Designing an antibody Fv against Pcc1

A helical methionine is the landmark of this site on Pcc1, a transcription factor from Caldisphaera, with lysines, a loop and a strand nearby. All structures and binding effects described here come from computational prediction, not laboratory testing.

Target sequence: MDKDSVECTAELVIPNKDANAIAKSLTPDNIKDLPSYLDISCKNENDKLICTIRIKDCKDPKRIMSLKNTLDDLLINIRSIIDSMNI

Starting heavy and light chains: VH: QVQLPESGPRLVKPSETLSLTCSVSGESVTNGDYAWTWIRQHPGKGLEWIGNIVFLIPPLYSPSLKTRLTISIDTSKNQFYLRLNSATAADTAVYYCARLPLVPTPESPNEDNGAVWGQGTTVTVSS VL: DIVMTQSPLSLPVTPGEPASISCRSSQSLLYSDGDNVLDWYLQKPGQSPQLLIYLASYRASGVPDRFSGSGSGTYFTLKISRVEAEDVGVYYCMQLREFPITFGQGTKVEIK

Folding the sequences together gives this model.
Amino acid sequence: MDKDSVECTAELVIPNKDANAIAKSLTPDNIKDLPSYLDISCKNENDKLICTIRIKDCKDPKRIMSLKNTLDDLLINIRSIIDSMNI
Amino acid sequence: QVQLPESGPRLVKPSETLSLTCSVSGESVTNGDYAWTWIRQHPGKGLEWIGNIVFLIPPLYSPSLKTRLTISIDTSKNQFYLRLNSATAADTAVYYCARLPLVPTPESPNEDNGAVWGQGTTVTVSS
Amino acid sequence: DIVMTQSPLSLPVTPGEPASISCRSSQSLLYSDGDNVLDWYLQKPGQSPQLLIYLASYRASGVPDRFSGSGSGTYFTLKISRVEAEDVGVYYCMQLREFPITFGQGTKVEIK
Repeated sequence: MDKDSVECTAELVIPNKDANAIAKSLTPDNIKDLPSYLDISCKNENDKLICTIRIKDCKDPKRIMSLKNTLDDLLINIRSIIDSMNI
Repeated sequence: QVQLPESGPRLVKPSETLSLTCSVSGESVTNGDYAWTWIRQHPGKGLEWIGNIVFLIPPLYSPSLKTRLTISIDTSKNQFYLRLNSATAADTAVYYCARLPLVPTPESPNEDNGAVWGQGTTVTVSS
Repeated sequence: DIVMTQSPLSLPVTPGEPASISCRSSQSLLYSDGDNVLDWYLQKPGQSPQLLIYLASYRASGVPDRFSGSGSGTYFTLKISRVEAEDVGVYYCMQLREFPITFGQGTKVEIK
């Protein structure tokens, strides 16, 4: 592990009874094609959807911008999943 | 018109916490295109970056101040804050808040794409 | 951290004459898209810093065309084609190519 590498994280917490189903619907296929410096993981914890976005070496402002854009895209995907569950 | 007035106590006793507020108008602190930034200037000296926060991202701090420094956002008040614990006379300075673009562009036909700074507030740390 | 070094630190000027201030960075400020993330500020006496130049060479809104910026990589220049009395103050270069944000030491421009 690079000792000089600084990892930045963002965390999205959404209270929702269906958090487990939402987390499972956010499979790798729904978030693929990420830059190699980004990682996303989502889990259910006590009826809360917790998504963690990690970015390697966030000294670069353009990587910070990419993290923000990834958060926006994740929110859109989560909304779409919730809407499909409420047919 | 974006404006960033700073506010807070102008006199702080040694060992107490220096606390400042930047009140943002004309722009939302939730705009992730910008770093919401604190910068200070000691008497007769140059500009020193203290730290900044980008919406939804953990704040970044100057290494020399990191152990005493907290920067935070309140989206409901459209404000961001500076807290510097254990103040000493060496913390006496003019403190500025600023909106700094993360990725400036050469052209923006409808808005200033450069930095916006507050007027600055002088904080004196003295017995 | 990227160290920014300005020269000169003091610049006495005669109104109507040109002036030039340089800024060196310890690392390249160039992105792959060709942009250099280097800003120039002027702090007039008793005022907050005001942006003059961004991305090394673009004038901010309302800045007179006597101000120009140039350079790439690790060496940058701010030029004033004809200095006016209102141009006195301290000039700073600043980089946001990477965090932490860093400034040059400042160049004090004053009428001699």

Numbering is sequential along each chain. Initially, heavy-chain D33, L102 and V103 gather around that methionine, target M65, while the light chain meets target K59 through K62. Each round mutates the parent sequence, meaning the best design so far.

Round 1. What does heavy-chain P58V/V103R with light-chain Y31R do to affinity?

Result: It sharply lowers predicted affinity, and the parent stays. No reliable complex emerges. Heavy-chain V103 and light-chain Y31 both touch target K62 in the parent, so arginines there may be repelled. The effect of changing heavy-chain P58, beside target T9, cannot be separated.

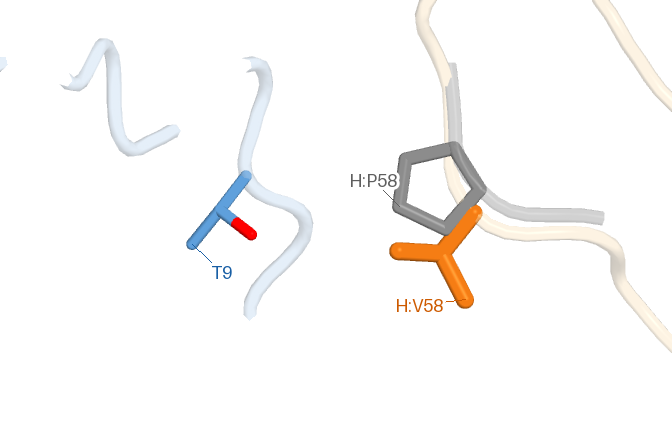
Heavy-chain P58V near target T9, overlaid on the parent pose, with the old side chain gray, the new one orange and target residues blue. Here and below, any dashes link polar atoms that lie close in one sampled model; the text goes by what most predictions agree on, which may be fewer bonds.

Round 2. Should heavy-chain G32N/P58G/V103Y with light-chain F99L be avoided?

Result: Yes, predicted binding drops steeply, so the parent is kept. The binder's placement becomes uncertain. Leucine may fill less of the space that light-chain F99 occupies against target K59, P61 and I64, and tyrosine at heavy-chain 103 may crowd target M65.

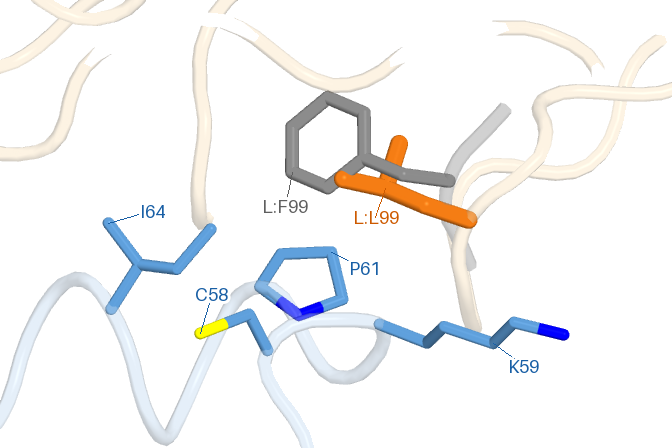
Light-chain F99L beside target K59, P61 and I64.

Round 3. Where does heavy-chain G32D/I57V/P58E stand relative to the parent?

Result: Ahead in predicted binding, and it becomes the parent. Where glycine only grazed the helix, heavy-chain D32 forms a salt bridge with target K68, as does neighboring D33. Heavy-chain V57 keeps the contact with target L67. Heavy-chain E58 turns simple packing on target T9 into hydrogen bonding, including a backbone pairing, and heavy-chain L56 pairs with target E11. Charge matching and strand pairing may both contribute.

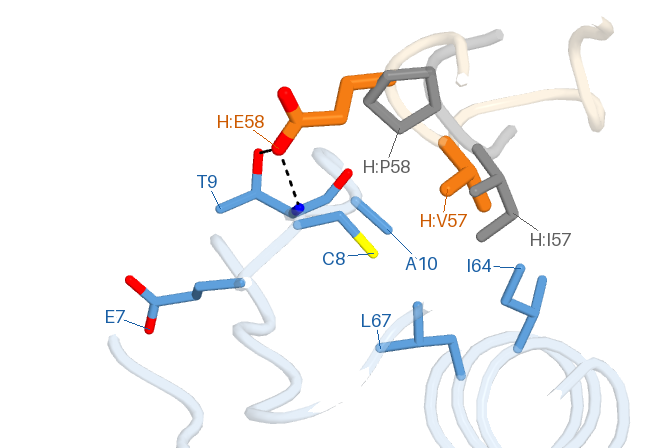
Heavy-chain I57V/P58E near target C8, T9 and L67.

Round 4. Is binding gained or reduced with heavy-chain E58L/P59T/P101R/N110G?

Result: Gained in the prediction, and these mutations carry forward. The pose shifts, and heavy-chain T59 takes over the hydrogen bonds to target T9, offering a backbone NH and a hydroxyl that proline lacks. Heavy-chain L58 nestles against target C8, T9, I55 and L71, a largely nonpolar patch that plausibly suits leucine. Heavy-chain F55 settles on target M65 and K68, although heavy-chain D33 loses its salt bridge and L56 its pairing. Heavy-chain positions 101 and 110 make no lasting contact before or after.

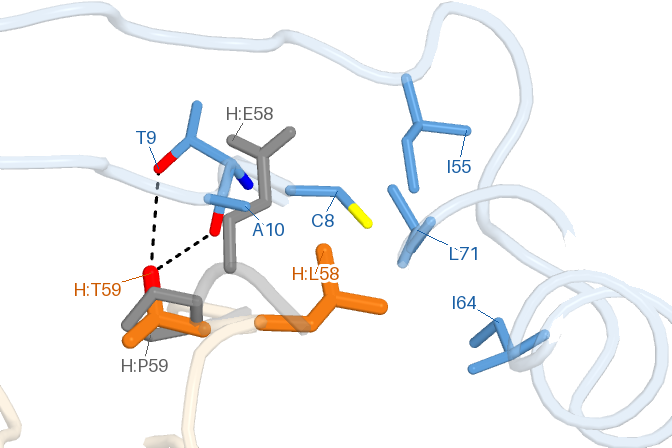
Heavy-chain E58L/P59T near target T9, I55 and L71, with the old binder overlaid on the new pose.

Round 5. Does heavy-chain D32F/T59S with light-chain F99M leave binding increased, decreased or unchanged?

Result: Greatly decreased in the model, so the parent stands. No dependable pose is found. Phenylalanine cannot reproduce the salt bridge from heavy-chain D32 to target K68. Serine and methionine could in principle keep their backbone bonds to target T9 and K59, so their roles are unclear.

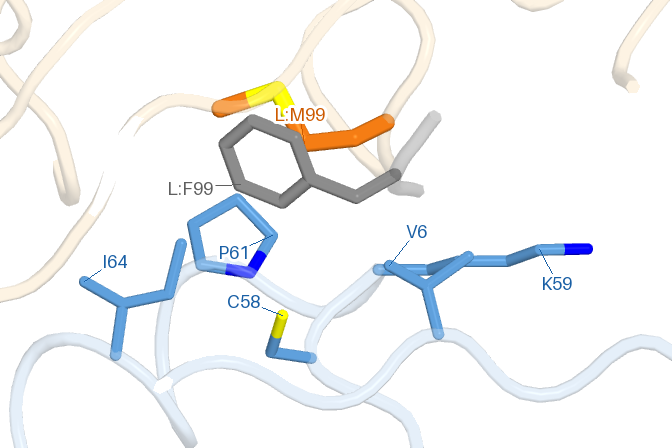
Light-chain F99M beside target V6, K59 and P61.

Round 6. What happens to affinity with heavy-chain Y61K and light-chain P100Y?

Result: Predicted affinity falls, and neither mutation is kept. Heavy-chain K61 preserves the backbone pairing with target E7 but loses the tyrosine's packing, and no salt bridge appears despite the opposite charges. Light-chain Y100 touches target V6, as proline does. The lost aromatic contact may be the cost.

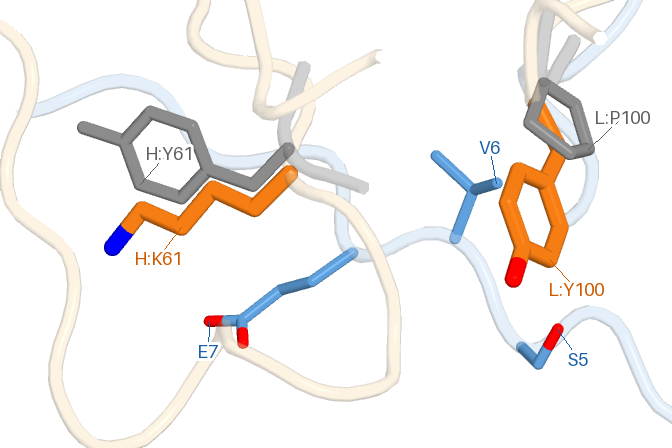
Heavy-chain Y61K and light-chain P100Y near target V6 and E7.

Round 7. Should heavy-chain L56S/V57I be avoided?

Result: No, it boosts predicted binding and becomes the parent. Heavy-chain V57 only skims the strand, whereas the longer isoleucine rests on target A10. Neither leucine nor serine at heavy-chain 56 holds a contact. Heavy-chain V54 gains target M65, but other packing is lost, including light-chain F99 on target I64, so the contacts only partly explain the gain.

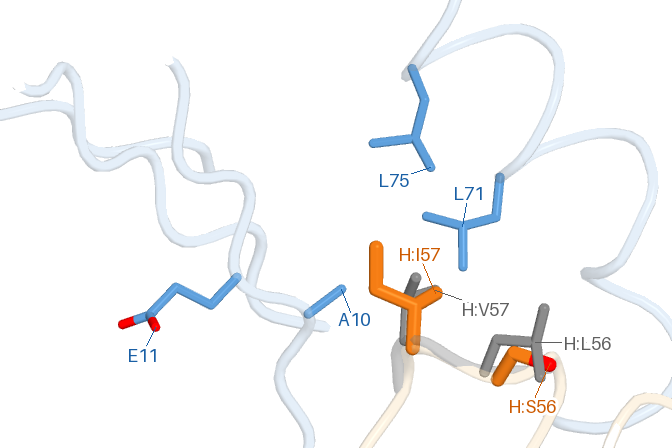
Heavy-chain L56S/V57I near target A10, E11 and L75.

Round 8. How does heavy-chain F55D/T59P/V103I compare with the parent?

Result: It is predicted to be far behind and is discarded. Heavy-chain D55 merely brushes the helix where phenylalanine lay against target M65 and K68. Heavy-chain P59, with no backbone NH, loses the hydrogen bonds to target T9. These losses probably outweigh the added reach of heavy-chain I103 to target P61.

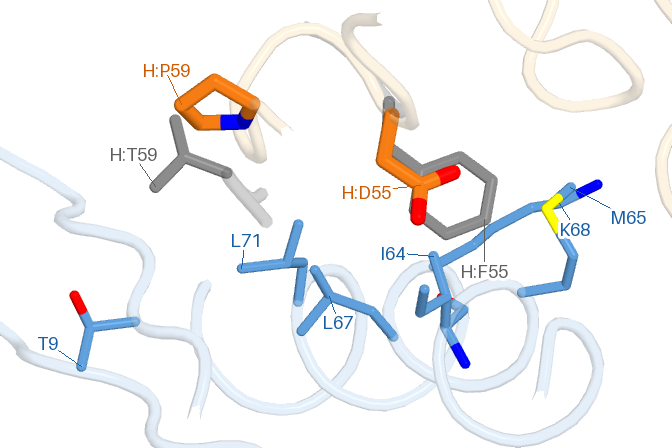
Heavy-chain F55D/T59P near target T9, M65 and K68.

Round 9. Is binding gained or reduced with heavy-chain D32S/I57P and light-chain L96F/P100F?

Result: Heavily reduced in the prediction, and the parent remains. No trustworthy pose is available to explain why. Serine removes the charge facing target K68, proline could distort the loop by target A10, and the light-chain phenylalanines add bulk near target P61 and V6.

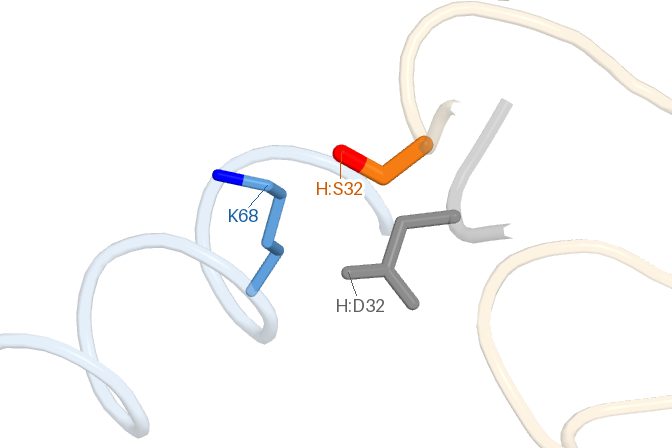
Heavy-chain D32S beside target K68.

Round 10. Classify the effect of heavy-chain D32G/L60Y on binding.

Result: Decreased, as computed, so the parent is retained. Heavy-chain Y60 keeps leucine's contacts with target C8 and C58, adds V6 and hydrogen-bonds to the C58 backbone. However, heavy-chain G32 gives up the salt bridge and packing with target K68, which may matter more.

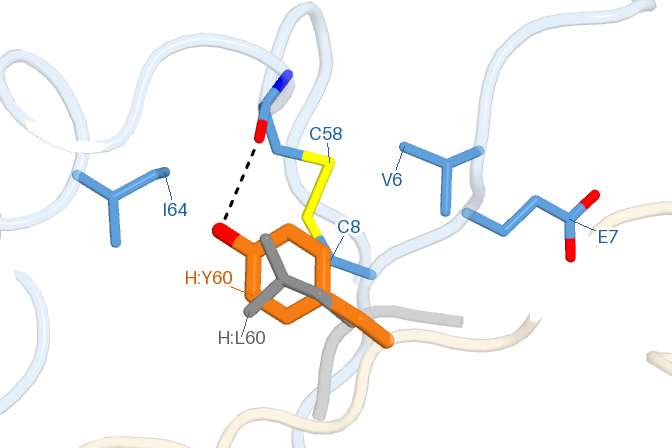
Heavy-chain L60Y near target V6, C8 and C58.

Round 11. What does heavy-chain L58I/T59A with light-chain D33G/D35G do to affinity?

Result: It lowers predicted affinity and is dropped. Heavy-chain I58 trades target C8, T9 and I55 for L67 and L71. Heavy-chain A59 keeps the backbone pairing with target T9 but lacks threonine's additional hydrogen bond. Light-chain G33 forfeits the salt bridge to target K62, while light-chain 35 stays out of contact. Any of these losses could contribute.

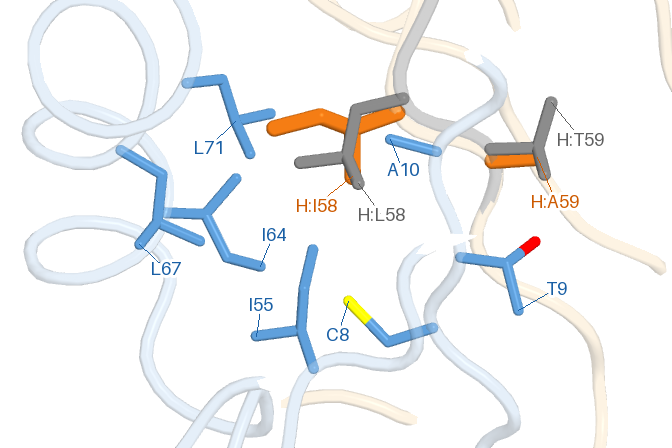
Heavy-chain L58I/T59A near target T9, I55, L67 and L71.

Round 12. Should light-chain R97L/F99A be avoided?

Result: Yes, modelled binding drops, and the parent stays. Light-chain A99 still pairs with the backbone of target K59 but no longer reaches V6 or P61. Light-chain 97 is peripheral with either side chain. The missing ring is the likelier cause, and a new salt bridge from light-chain E98 to target K59 does not make up the difference.

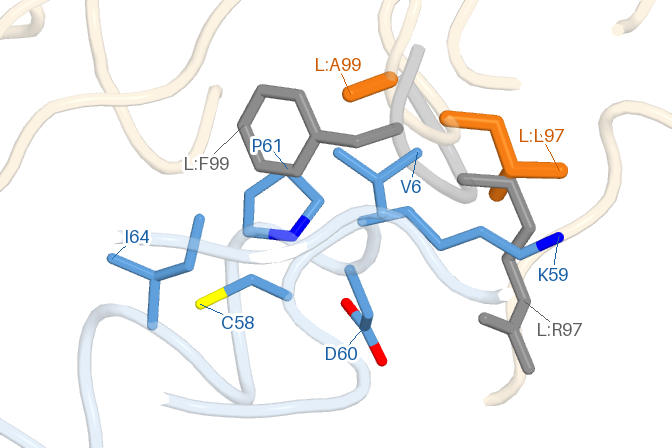
Light-chain R97L/F99A near target V6, K59 and P61.

Round 13. Where does heavy-chain D33E/F55Y with light-chain D33S/F99A stand?

Result: Far behind the parent in predicted binding, so it is set aside. The complex cannot be modelled reliably. Removing both the light-chain acid facing target K62 and the ring against target P61 may undermine that chain's hold. The heavy-chain changes near target M65 cannot be judged separately.

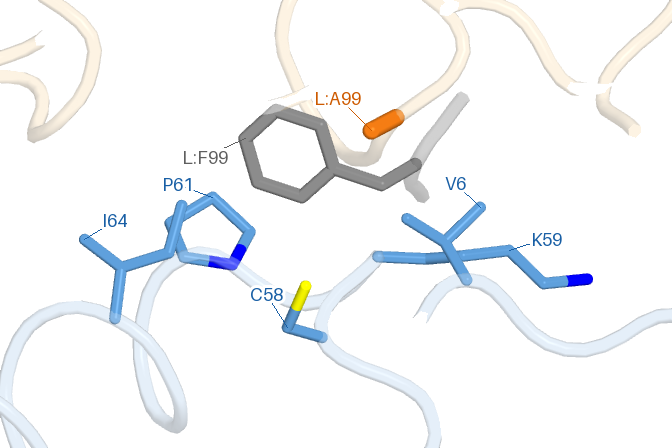
Light-chain F99A beside target V6, K59 and P61.

Round 14. Is binding gained or reduced with heavy-chain F55L/T59I/V103A and light-chain E98N?

Result: Reduced, according to the model, and the parent is kept. Heavy-chain L55 still touches target M65 and K68 and adds I64 and L67, while light-chain N98 stays against target K59. Likelier costs are heavy-chain I59, which retains only the backbone pairing with target T9, and heavy-chain A103, which loses valine's packing on target K62 and M65.

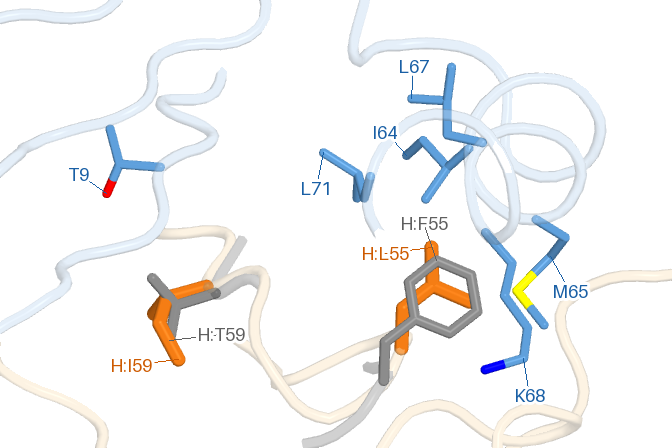
Heavy-chain F55L/T59I near target T9, M65 and K68.

Round 15. Does heavy-chain D32S/F55P/T59I with light-chain R97Y leave binding increased, decreased or unchanged?

Result: Strongly decreased in the prediction, so the parent stands. The pose moves. Heavy-chain S32 touches target K68 without a salt bridge, heavy-chain P55 leaves the helix, and heavy-chain I59 loses target T9. Light-chain 97 remains peripheral. Weakening the helix and strand contacts together probably explains the drop.

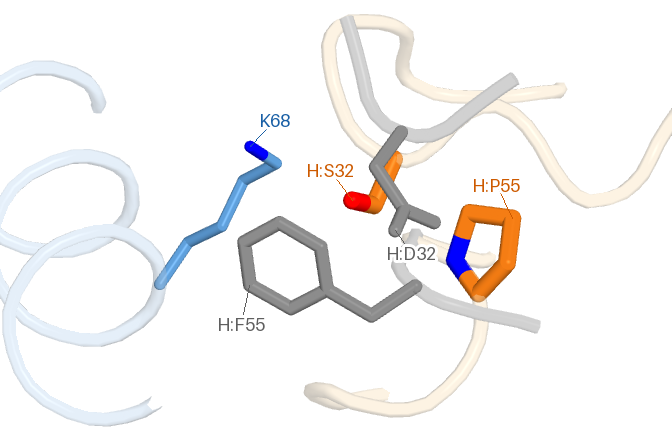
Heavy-chain D32S/F55P near target K68, with the old binder overlaid on the new pose.

Round 16. What does heavy-chain L58W with light-chain E98K do to affinity?

Result: It lowers predicted affinity and is not kept. Heavy-chain W58 loses target C8 but extends to A10, I53, L71 and L75. Light-chain K98 pulls away from target K59, possibly through charge repulsion. Whether the tryptophan itself helps or hurts is unresolved.

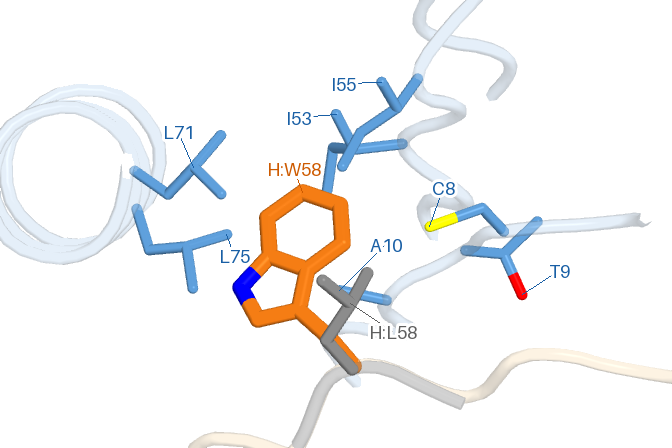
Heavy-chain L58W near target A10, I53, I55, L71 and L75.

The best design comes from round 7. It carries heavy-chain G32D/L56S/P58L/P59T/P101R/N110G, with heavy-chain I57 restored and the light chain unchanged. Its interface is confidently modelled, and its predicted binding is far better than the starting design's.

Final sequence: VH: QVQLPESGPRLVKPSETLSLTCSVSGESVTNDDYAWTWIRQHPGKGLEWIGNIVFSILTLYSPSLKTRLTISIDTSKNQFYLRLNSATAADTAVYYCARLRLVPTPESPGEDNGAVWGQGTTVTVSS VL: DIVMTQSPLSLPVTPGEPASISCRSSQSLLYSDGDNVLDWYLQKPGQSPQLLIYLASYRASGVPDRFSGSGSGTYFTLKISRVEAEDVGVYYCMQLREFPITFGQGTKVEIK

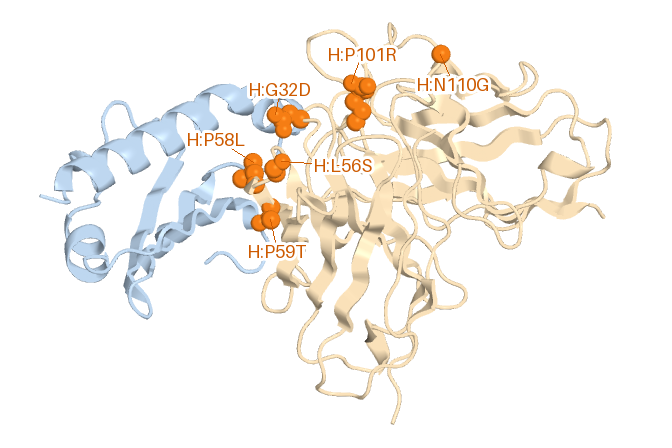
The whole final complex, with the target pale blue, the binder pale orange and side chains that differ from the start as orange spheres.

Because mutations always come in groups, preferences at single positions are inferences. Along the target strand, the predictions favor backbone pairing from heavy-chain T59 to target T9 and from heavy-chain Y61 to target E7, reinforced by threonine's hydroxyl and tyrosine's ring. Nonpolar heavy-chain I57, L58 and L60 cover target A10, I55 and C8.

On the helix, they favor acids facing the lysines: heavy-chain D32 for target K68 and light-chain D33 for target K62. Target M65 suits hydrophobic partners such as heavy-chain F55 and V103. Light-chain F99 supplies a ring against target V6 and P61 and a backbone bond to K59. The predictions argue against removing those acids, shrinking that ring, placing proline at heavy-chain 55 or 59, or bringing positive charge near target K59 and K62.